# Fitting an antibody to an acidic surface of a DUF7344 protein

The binder covers a patch of acidic helices, a neighboring loop and the C-terminal tail of a DUF7344 domain-containing protein from Halopelagius. Every structure and binding outcome here is a computed prediction, with no measured affinity behind it.

Target: MAAKEGGNWFDGAFGDYFAVLGEEHRDAVVEILADEGSSVGLSELAERVAAETRGVSLDGLPASDVERVELSLHHNHLPKLDEAGVVAYASGEKHVAPTDDTEAADDLVGSDHPFSTV

Starting antibody Fv: VH: QVQLVESGPGLVQPSQSLSITCTVSGFSLSRSHIHWVRQSPGKGLEWLGVIWRSGKTYYNAAFISRLSITKDNSKSQVFFKMNSLQPNDTAVYYCDRESRILFASVYWGQGTLVTVSA VL: DVLMTQSPLSLPVSLGDQASISCRSSQTLVNSYGNYFFEWYLQKPGQSPKLLIYKVSKQLYGVPDRFSGSGSGTDFTLKISRVEAEDLGVYYCFQRIKGSATFGGGTKLEIK

The predicted pose of the binder on its target:
């Protein structure tokens, strides 16, 4: 029940984050943009997302795999993240920027992964 | 390109402390969870502990009384310290980065052999 | 603490054989969201462990289709449909949900 500005966390922003987080590509986008802190071109973002979701370095990826990720980012994942306010996607210019909500969303990446030790 | 490199003393006398440094590159340590694992001839792989992105630590209960994991985000280094070594602590020691996307240990260092003389 | 018991400890095979490795936990490994964080690793001599299977049954990118993981609750299995020379080594199961995270004791896949 943490609200930053009058209950936003549970009344809307939290629900919006759950609608878009928990999917590997969208989680990777959020992680990458939170770490970068500035705008990233779609092609570069696709390379980094493909590497993160596959757990390999970029030079281990066929160009066709990166192209497939780029298409899914452009047509599906980035529009969803943009609609939720988690990123800002300039689809005509093919650049993606963090928003004021990107860092809060990154804090929730992997939140359903309860790691506990005794 | 994600990389982790362990640097340790090689040979340790019984009852002394072990210090190993894991130096990371190609990712932000401040946003990462780093695990420590060792491999000994008698026991195979053993999970030792983790330092969470927040700096919070979790330890294997068998080691908690003599193990300390810390980090310096500005140096991209994680520090492993274990006290009161005995010959059965002879092992290869690894650091690994958990993928926050896959929830698994994808990126491993090459390991460093630590021998505790008899 | 969760015990992770692998069987067999040693699995001698001929190349081309099917291999099956079992891992049993002392406690159910599902979290409160219905998810399992259970993995299989292969370690070849002189190398770091390599992730093969995560979340019980998901193959890491680049892992051959002949590797498959299955299971739920306390019982988990790794199958290799046709063993190749590059598959030889020690296989470890791993849980990261209950108590301290835990490896199994290992299963050595080796030539007869």
């Amino acid at each position: 029940m943490a609200a930053k500005e009058g209950g936003n966390w549970f009344d809307g922003a939290f629900g919006d984050y759950f609608a878009v987080l928990g999917e590997e590509h969208r989680d990777a986008v959020v992680e990458i943009l939170a770490d970068e802190g500035s705008s990233v071109g779609l092609s570069e973002l696709a390379e980094r997302v493909a590497a993160e979701t596959r757990g390999v370095s970029l030079d281990g990826l066929p160009a066709s795999d990166v192209e497939r990720v780029e298409l899914s980012l452009h047509h599906n994942h980035l529009p969803k993240l943009d609609e939720a306010g988690v990123v800002a996607y300039a689809s005509g210019e093919k650049h993606v920027a963090p928003t004021d909500d990107t860092e809060a969303a990154d804090d929730l990446v992997g939140s359903d992964h309860p790691f506990s030790t005794v | 390109q994600v990389q982790l490199v362990e640097s340790g003393p090689g040979l340790v006398q019984p009852s002394q402390s072990l210090s190993i440094t894991c130096t990371v590159s190609g990712f932000s340590l401040s946003r990462s969870h780093i695990h420590w694992v060792r491999q000994s001839p008698g026991k195979g792989l053993e999970w030792l502990g983790v330092i969470w992105r927040s700096g919070k630590t979790y330890y294997n209960a068998a080691f908690i009384s003599r193990l300390s994991i810390t980090k310096d985000n500005s140096k991209s280094q994680v520090f492993f310290k274990m006290n009161s070594l005995q010959p059965n602590d002879t092992a290869v020691y690894y650091c690994d980065r958990e993928s926050r996307i896959l929830f698994a240990s994808v990126y491993w260092g090459q390991g460093t052999l630590v021998t505790v003389s008899a | 603490d969760v015990l992770m018991t692998q069987s067999p400890l040693s699995l001698p095979v001929s190349l081309g054989d099917q291999a099956s490795i079992s891992c049993r936990s002392s406690q159910t490994l599902v979290n409160s969201y219905g998810n399992y964080f259970f993995e299989w690793y292969l370690q070849k001599p002189g190398q770091s462990p390599k992730l093969l299977i995560y979340k019980v049954s998901k193959q890491l990118y680049g892992v051959p289709d002949r590797f498959s993981g299955s299971g739920s609750g306390t019982d988990f299995t790794l199958k290799i449909s046709r063993v190749e020379a590059e598959d030889l080594g020690v296989y470890y199961c791993f849980q990261r949900i209950k108590g301290s995270a835990t490896f199994g004791g290992g299963t050595k896949l080796e030539i007869k």

H: and L: mark the binder's heavy and light chains, each numbered sequentially; residues without a prefix are the target's.

## The CDR3 loops and the heavy-chain rim

What does H:S99→N + L:R96→A + L:G99→H do? H:S99 grazes E52, L:R96 brushes H113, P114 and F115, and L:G99 has no lasting contact. Predicted binding is improved, making this the running best. H:N99 hydrogen-bonds to the E52 backbone, L:A96 rests on P114, and L:H99 packs against F115 while bonding to the P114 and S116 backbones. These added anchors probably help, though the credit cannot be divided.

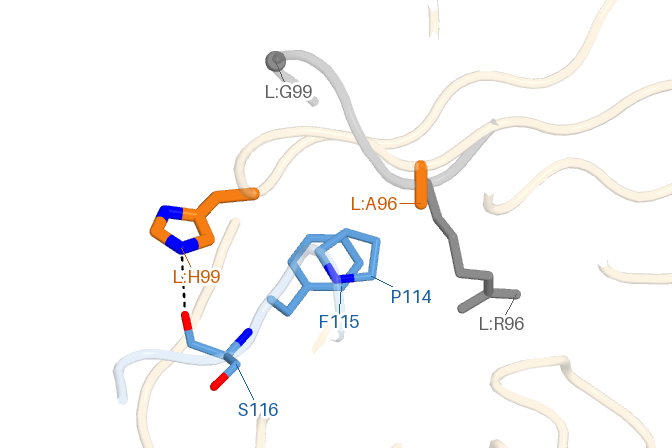
L:G99→H and L:R96→A near P114, F115 and S116, with old side chains gray (overlaid on the new pose), new ones orange and target residues blue. Here and below, any dashes link polar atoms that lie close in one sampled model; a bond that most other predictions lack is treated as absent in the text.

How does H:R31→S + H:S54→N + L:Y33→F fare? H:R31 lies on A34 and D35 and forms salt bridges with E103 and D106; H:S54 is free, and L:Y33 touches D112. Predicted binding is unchanged, so the running best stays. Serine keeps only D35, asparagine finds no partner, and phenylalanine still meets D112. Those salt bridges appear dispensable here.

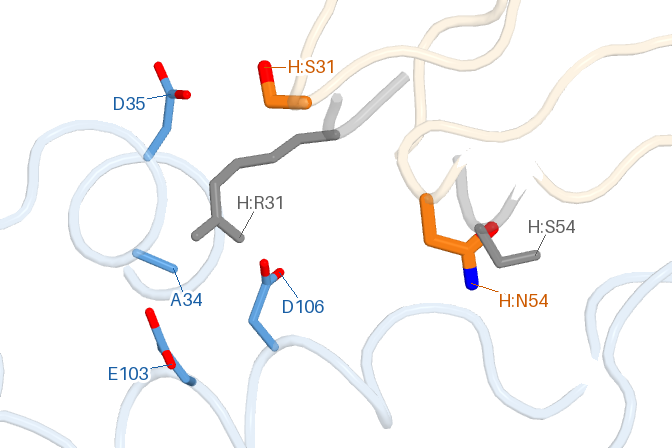
H:R31→S and H:S54→N, shown with A34, D35, E103 and D106.

What about H:R31→N + H:L102→Q + L:N35→Y? Besides the arginine, this replaces H:L102, loosely near E24 and E52 through G55, and L:N35, which hydrogen-bonds to D112. The trial is predicted to diminish binding sharply. H:N31 keeps only D35, glutamine bonds to the T53 backbone, and tyrosine retains the D112 bond. Nearby, H:R100 loses its E31 salt bridge, suggesting a disturbed CDR-H3.

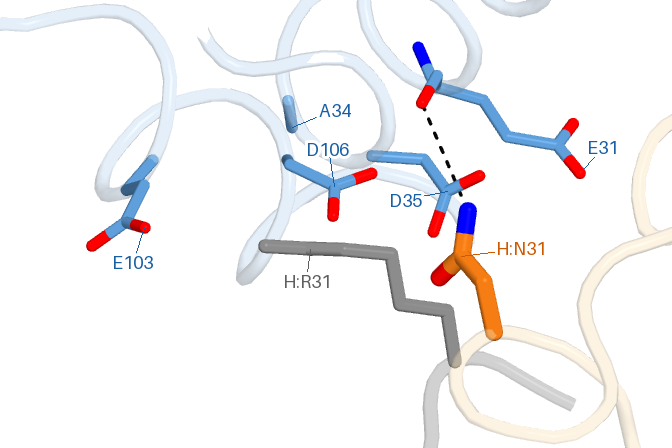
H:R31→N beside E31, A34, D35, E103 and D106.

What happens with H:F103→G alone? The CDR-H3 ring packs against G110 and H113. The swap is predicted to stabilize the complex and joins the running best. Glycine hardly reaches H113, but L:F37 now packs there, H:I101 gains E31, and H:K56 meets T117. Despite a few lost contacts, removing bulk may let neighbors settle closer.

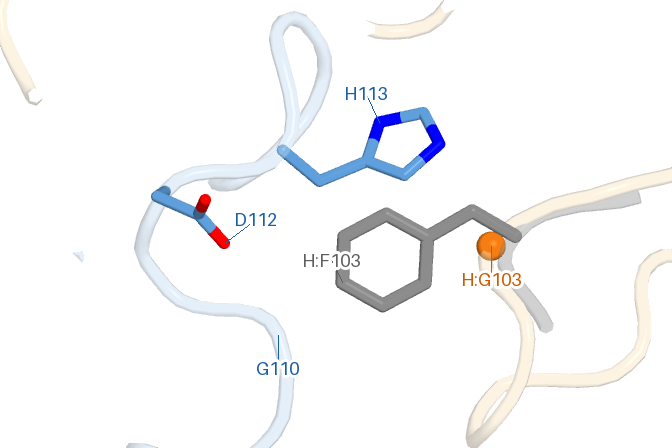
H:F103→G near G110, D112 and H113.

## The tail and the flanking contacts

How does the complex take H:R31→S + H:W52→T + L:H99→Y? H:R31 bridges E103 and D106, H:W52 covers H113, F115 and S116, and L:H99 holds P114 and F115. Predicted binding is unchanged. Serine and threonine make only glancing contacts, while tyrosine lies on P114 and T117. Gains elsewhere, including an H:S28 hydrogen bond to D35, may compensate.

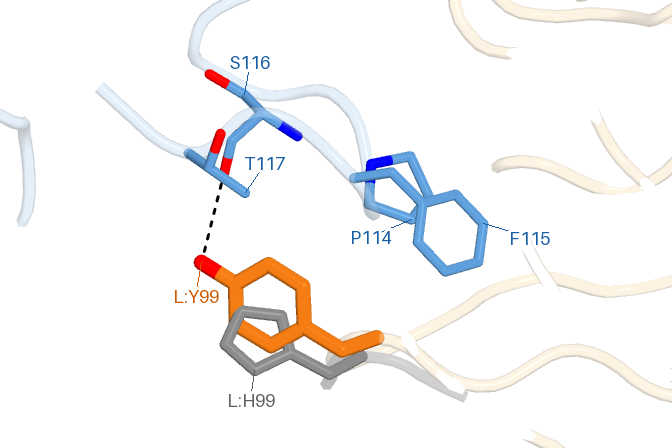
L:H99→Y alongside P114, F115, S116 and T117.

What follows from H:R100→K + L:N31→E + L:Y61→F? H:R100 bridges E31 and D106 and touches V109, while L:N31 bonds to the D112 backbone. L:Y61 lies on R54, V56 and L61 and bonds to D65. Predicted binding is greatly reduced. Lysine loses the E31 bridge, glutamate disengages, and phenylalanine keeps the packing without the D65 bond. Having one charged tip may leave lysine less able than the broader arginine to span two acids.

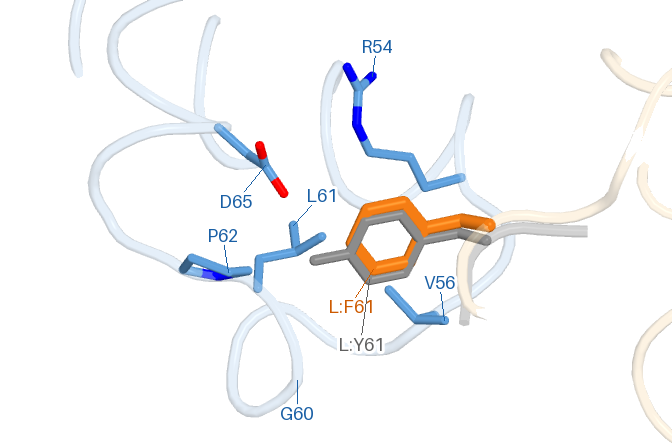
L:Y61→F with R54, V56, L61 and D65.

And H:W52→T + H:Y58→F + L:H99→N? All three old side chains pack around F115. The predicted stability of the complex is unchanged. Phenylalanine holds that contact, threonine and asparagine only skim it, and H:E98 lets go of H113. New H:Y107 contacts along G55 to S57 may offset the losses.

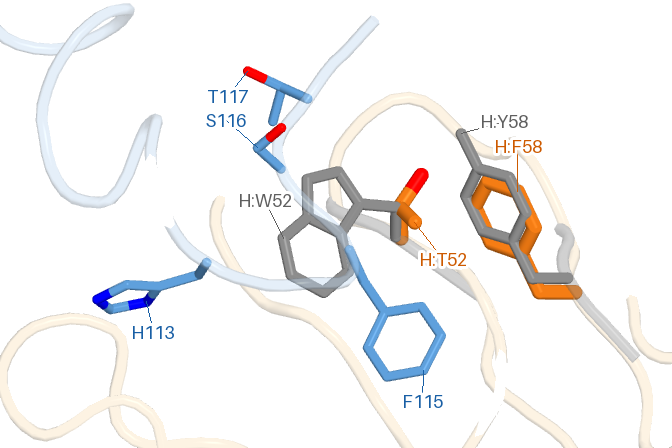
H:W52→T and H:Y58→F around H113, F115, S116 and T117.

What does H:R31→Y do by itself? The arginine rests on A34 and D35 and pairs with E103 and D106. Predicted binding is reduced. Tyrosine keeps the packing and hydrogen-bonds to E103 and the A34 backbone, but the salt bridges vanish and H:I101 leaves E31. Since serine was tolerated in combinations, the ring's bulk may matter as well as the missing charge.

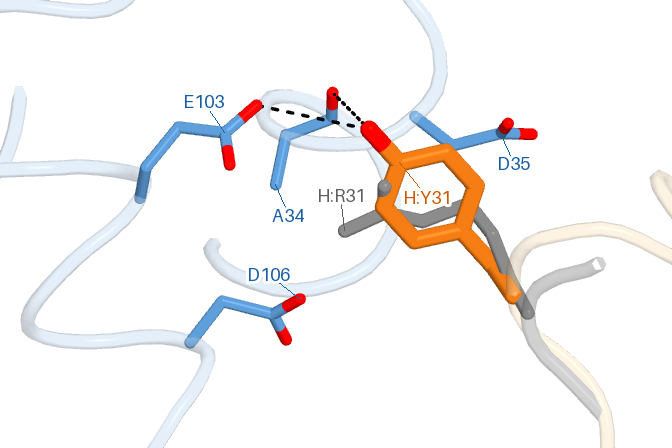
H:R31→Y facing A34, D35, E103 and D106.

Where does H:S54→N + H:K56→V + H:Y58→F lead? In CDR-H2, H:S54 has no stable partner, H:K56 touches T117, and H:Y58 touches F115. The trial is predicted to boost binding and becomes the running best. Asparagine hydrogen-bonds to T117, valine just brushes it, and phenylalanine spans F115 and T117. The gain plausibly reflects a joint fit to the tail's tip, as the asparagine and phenylalanine each appeared earlier without a net benefit.

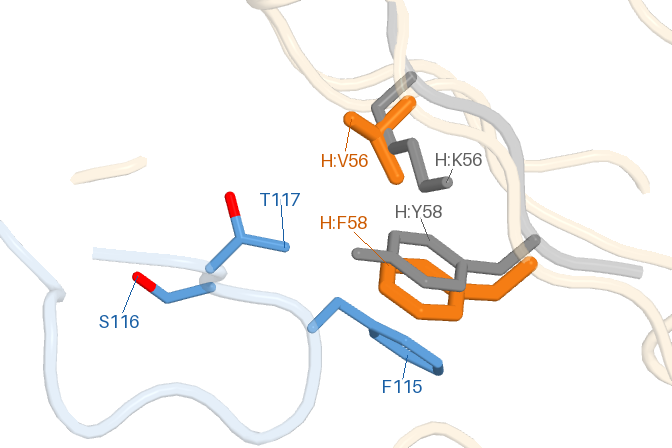
H:Y58→F and H:K56→V near F115, S116 and T117.

## The acidic helices and the R54 loop

What comes of H:R100→K + L:Y33→R + L:Y54→D? H:R100 links E31 and D106, L:Y33 packs on D112, and framework residue L:Y54 hydrogen-bonds to E24. These swaps are predicted to destabilize the complex severely. L:R33 gains a salt bridge with D112, but lysine again forfeits the one with E31, and aspartate loses E24. Extra negative charge probably suits this surface poorly.

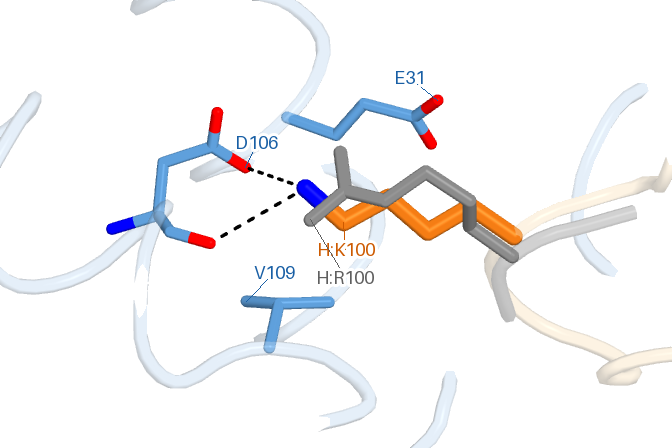
H:R100→K with E31, D106 and V109.

How about H:N99→D + L:F37→W + L:Y61→E? H:N99 bonds to the E52 backbone, L:F37 covers D112 through P114, and L:Y61 contacts the R54 loop and D65. Predicted binding is much reduced. Tryptophan preserves its position's contacts, but aspartate sits against the like-charged E52, and glutamate touches only T53 and R54. Repulsion and lost aromatic packing are likely causes.

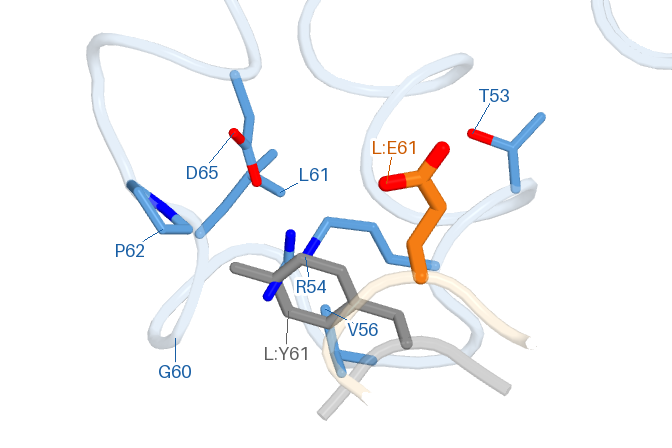
L:Y61→E near T53, R54, V56, L61 and D65.

What is the effect of H:W52→L + H:N54→R + H:I101→E? H:W52 covers H113 through S116, H:N54 bonds to T117, and H:I101 nestles among E24, D27, A28 and E31. The trial is predicted to diminish binding steeply. Leucine retains only F115, and arginine trades T117 for a D107 salt bridge. Glutamate keeps A28 but lies close to E31 and E52, where repulsion probably costs dearly.

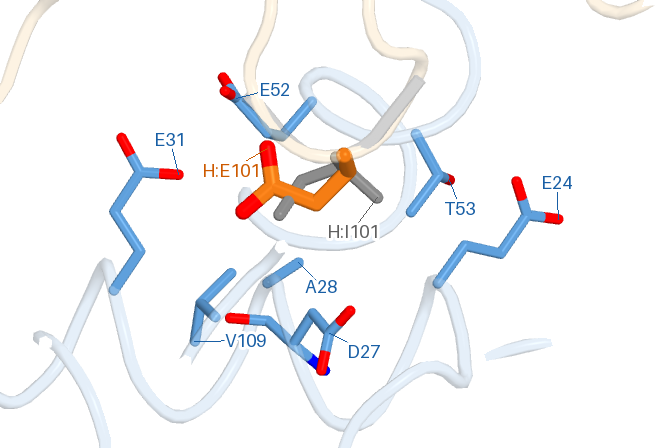
H:I101→E among E24, D27, A28, E31 and E52.

Does H:V106→I matter? The valine rests on G55. Predicted binding is unchanged. Isoleucine makes the same contact while H:Y107 slips off G55, so the extra carbon seems to add little.

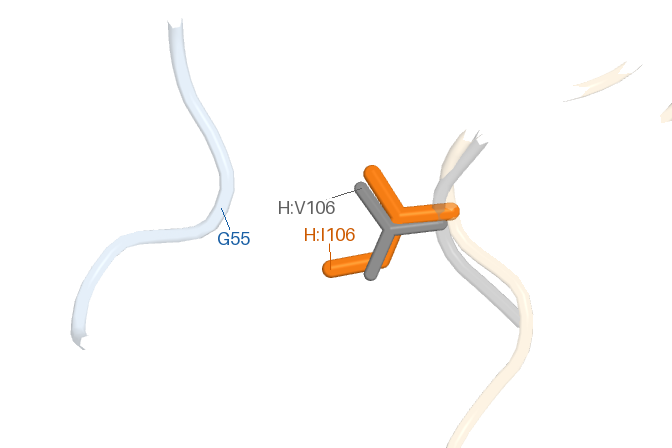
H:V106→I next to G55.

## The tail's wall and the loop's edge

What results from H:W52→T + H:N99→T + L:A96→R? The old residues contact H113 through S116, the E52 backbone, and P114, respectively. Predicted binding is reduced. H:T52 grazes the tail, H:T99 loses E52, and arginine still touches P114; the salt bridges from H:R31 to E103 and H:R53 to D106 also go. H:W52→T was tolerated in other combinations, which casts suspicion on the two other swaps.

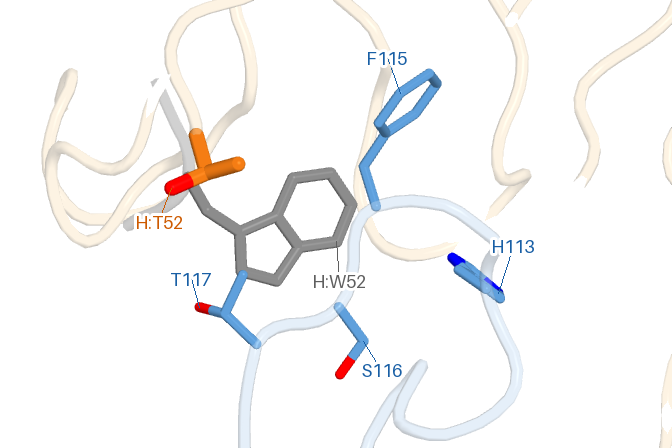
H:W52→T beside H113, F115, S116 and T117.

What does L:Y61→W change? Tyrosine lies across R54, V56 and L61 and bonds to D65. Predicted binding holds level. Tryptophan drops the bond but extends the packing to P62, suggesting that a broader ring can make up for the hydroxyl.

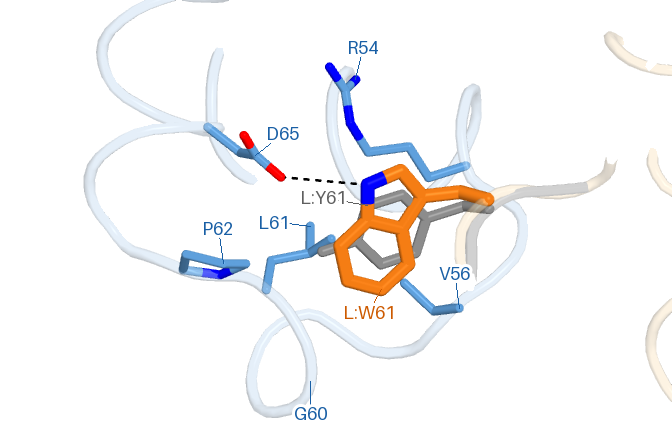
L:Y61→W with R54, V56, L61, P62 and D65.

How does H:W52→F + L:F37→L + L:A96→R turn out? All three old residues line the tail between D112 and S116. The trial is predicted to destabilize the complex. Phenylalanine and arginine make no lasting contact, leucine scarcely meets D112, and H:H35, H:W47 and H:V50 all lose F115. The tail appears to slip from its pocket.

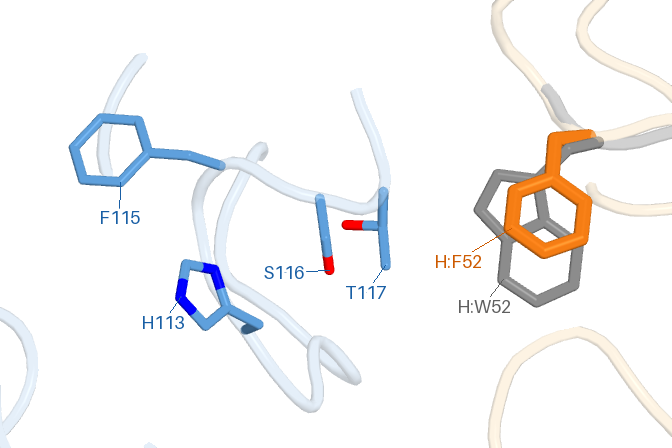
H:W52→F shown with H113, F115, S116 and T117.

## What this target wants

The overall best carries H:S54→N + H:K56→V + H:Y58→F + H:S99→N + H:F103→G + L:R96→A + L:G99→H. Its predicted binding is greatly improved over the start, with a confidently modelled interface.

Final design: VH: QVQLVESGPGLVQPSQSLSITCTVSGFSLSRSHIHWVRQSPGKGLEWLGVIWRNGVTFYNAAFISRLSITKDNSKSQVFFKMNSLQPNDTAVYYCDRENRILGASVYWGQGTLVTVSA VL: DVLMTQSPLSLPVSLGDQASISCRSSQTLVNSYGNYFFEWYLQKPGQSPKLLIYKVSKQLYGVPDRFSGSGSGTDFTLKISRVEAEDLGVYYCFQAIKHSATFGGGTKLEIK

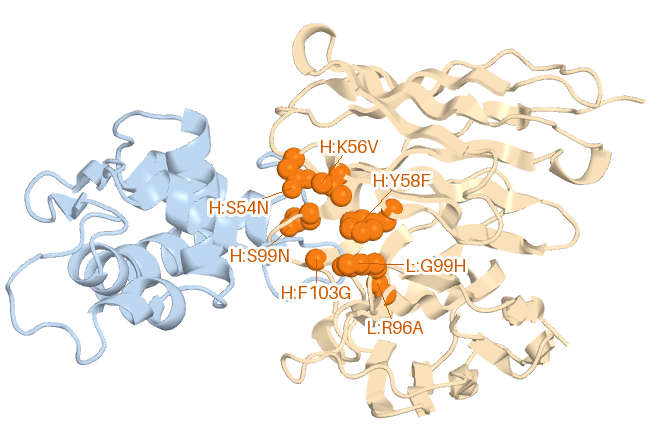
The whole final complex, with the target pale blue, the binder pale orange and side chains that differ from the start as orange spheres.

At the acidic helices, the predictions favor arginine at H:100 to span E31 and D106, a nonpolar side chain at H:101, and asparagine at H:99 for the E52 backbone. Arginine suits H:31, though serine passes in combinations and tyrosine falls short.

Along the tail, they favor room and packing: glycine at H:103, alanine at L:96, and rings at L:37, H:47 and H:58 around H113 through F115. H:N54, H:W52 and L:H99 complete the fit, with the latter two replaceable in some combinations. The R54 loop suits tyrosine or tryptophan at L:61.

Avoid new acidic side chains facing this surface, lysine at H:100 and arginine at L:96. Each appears only in combinations predicted to diminish binding, so their individual costs remain uncertain.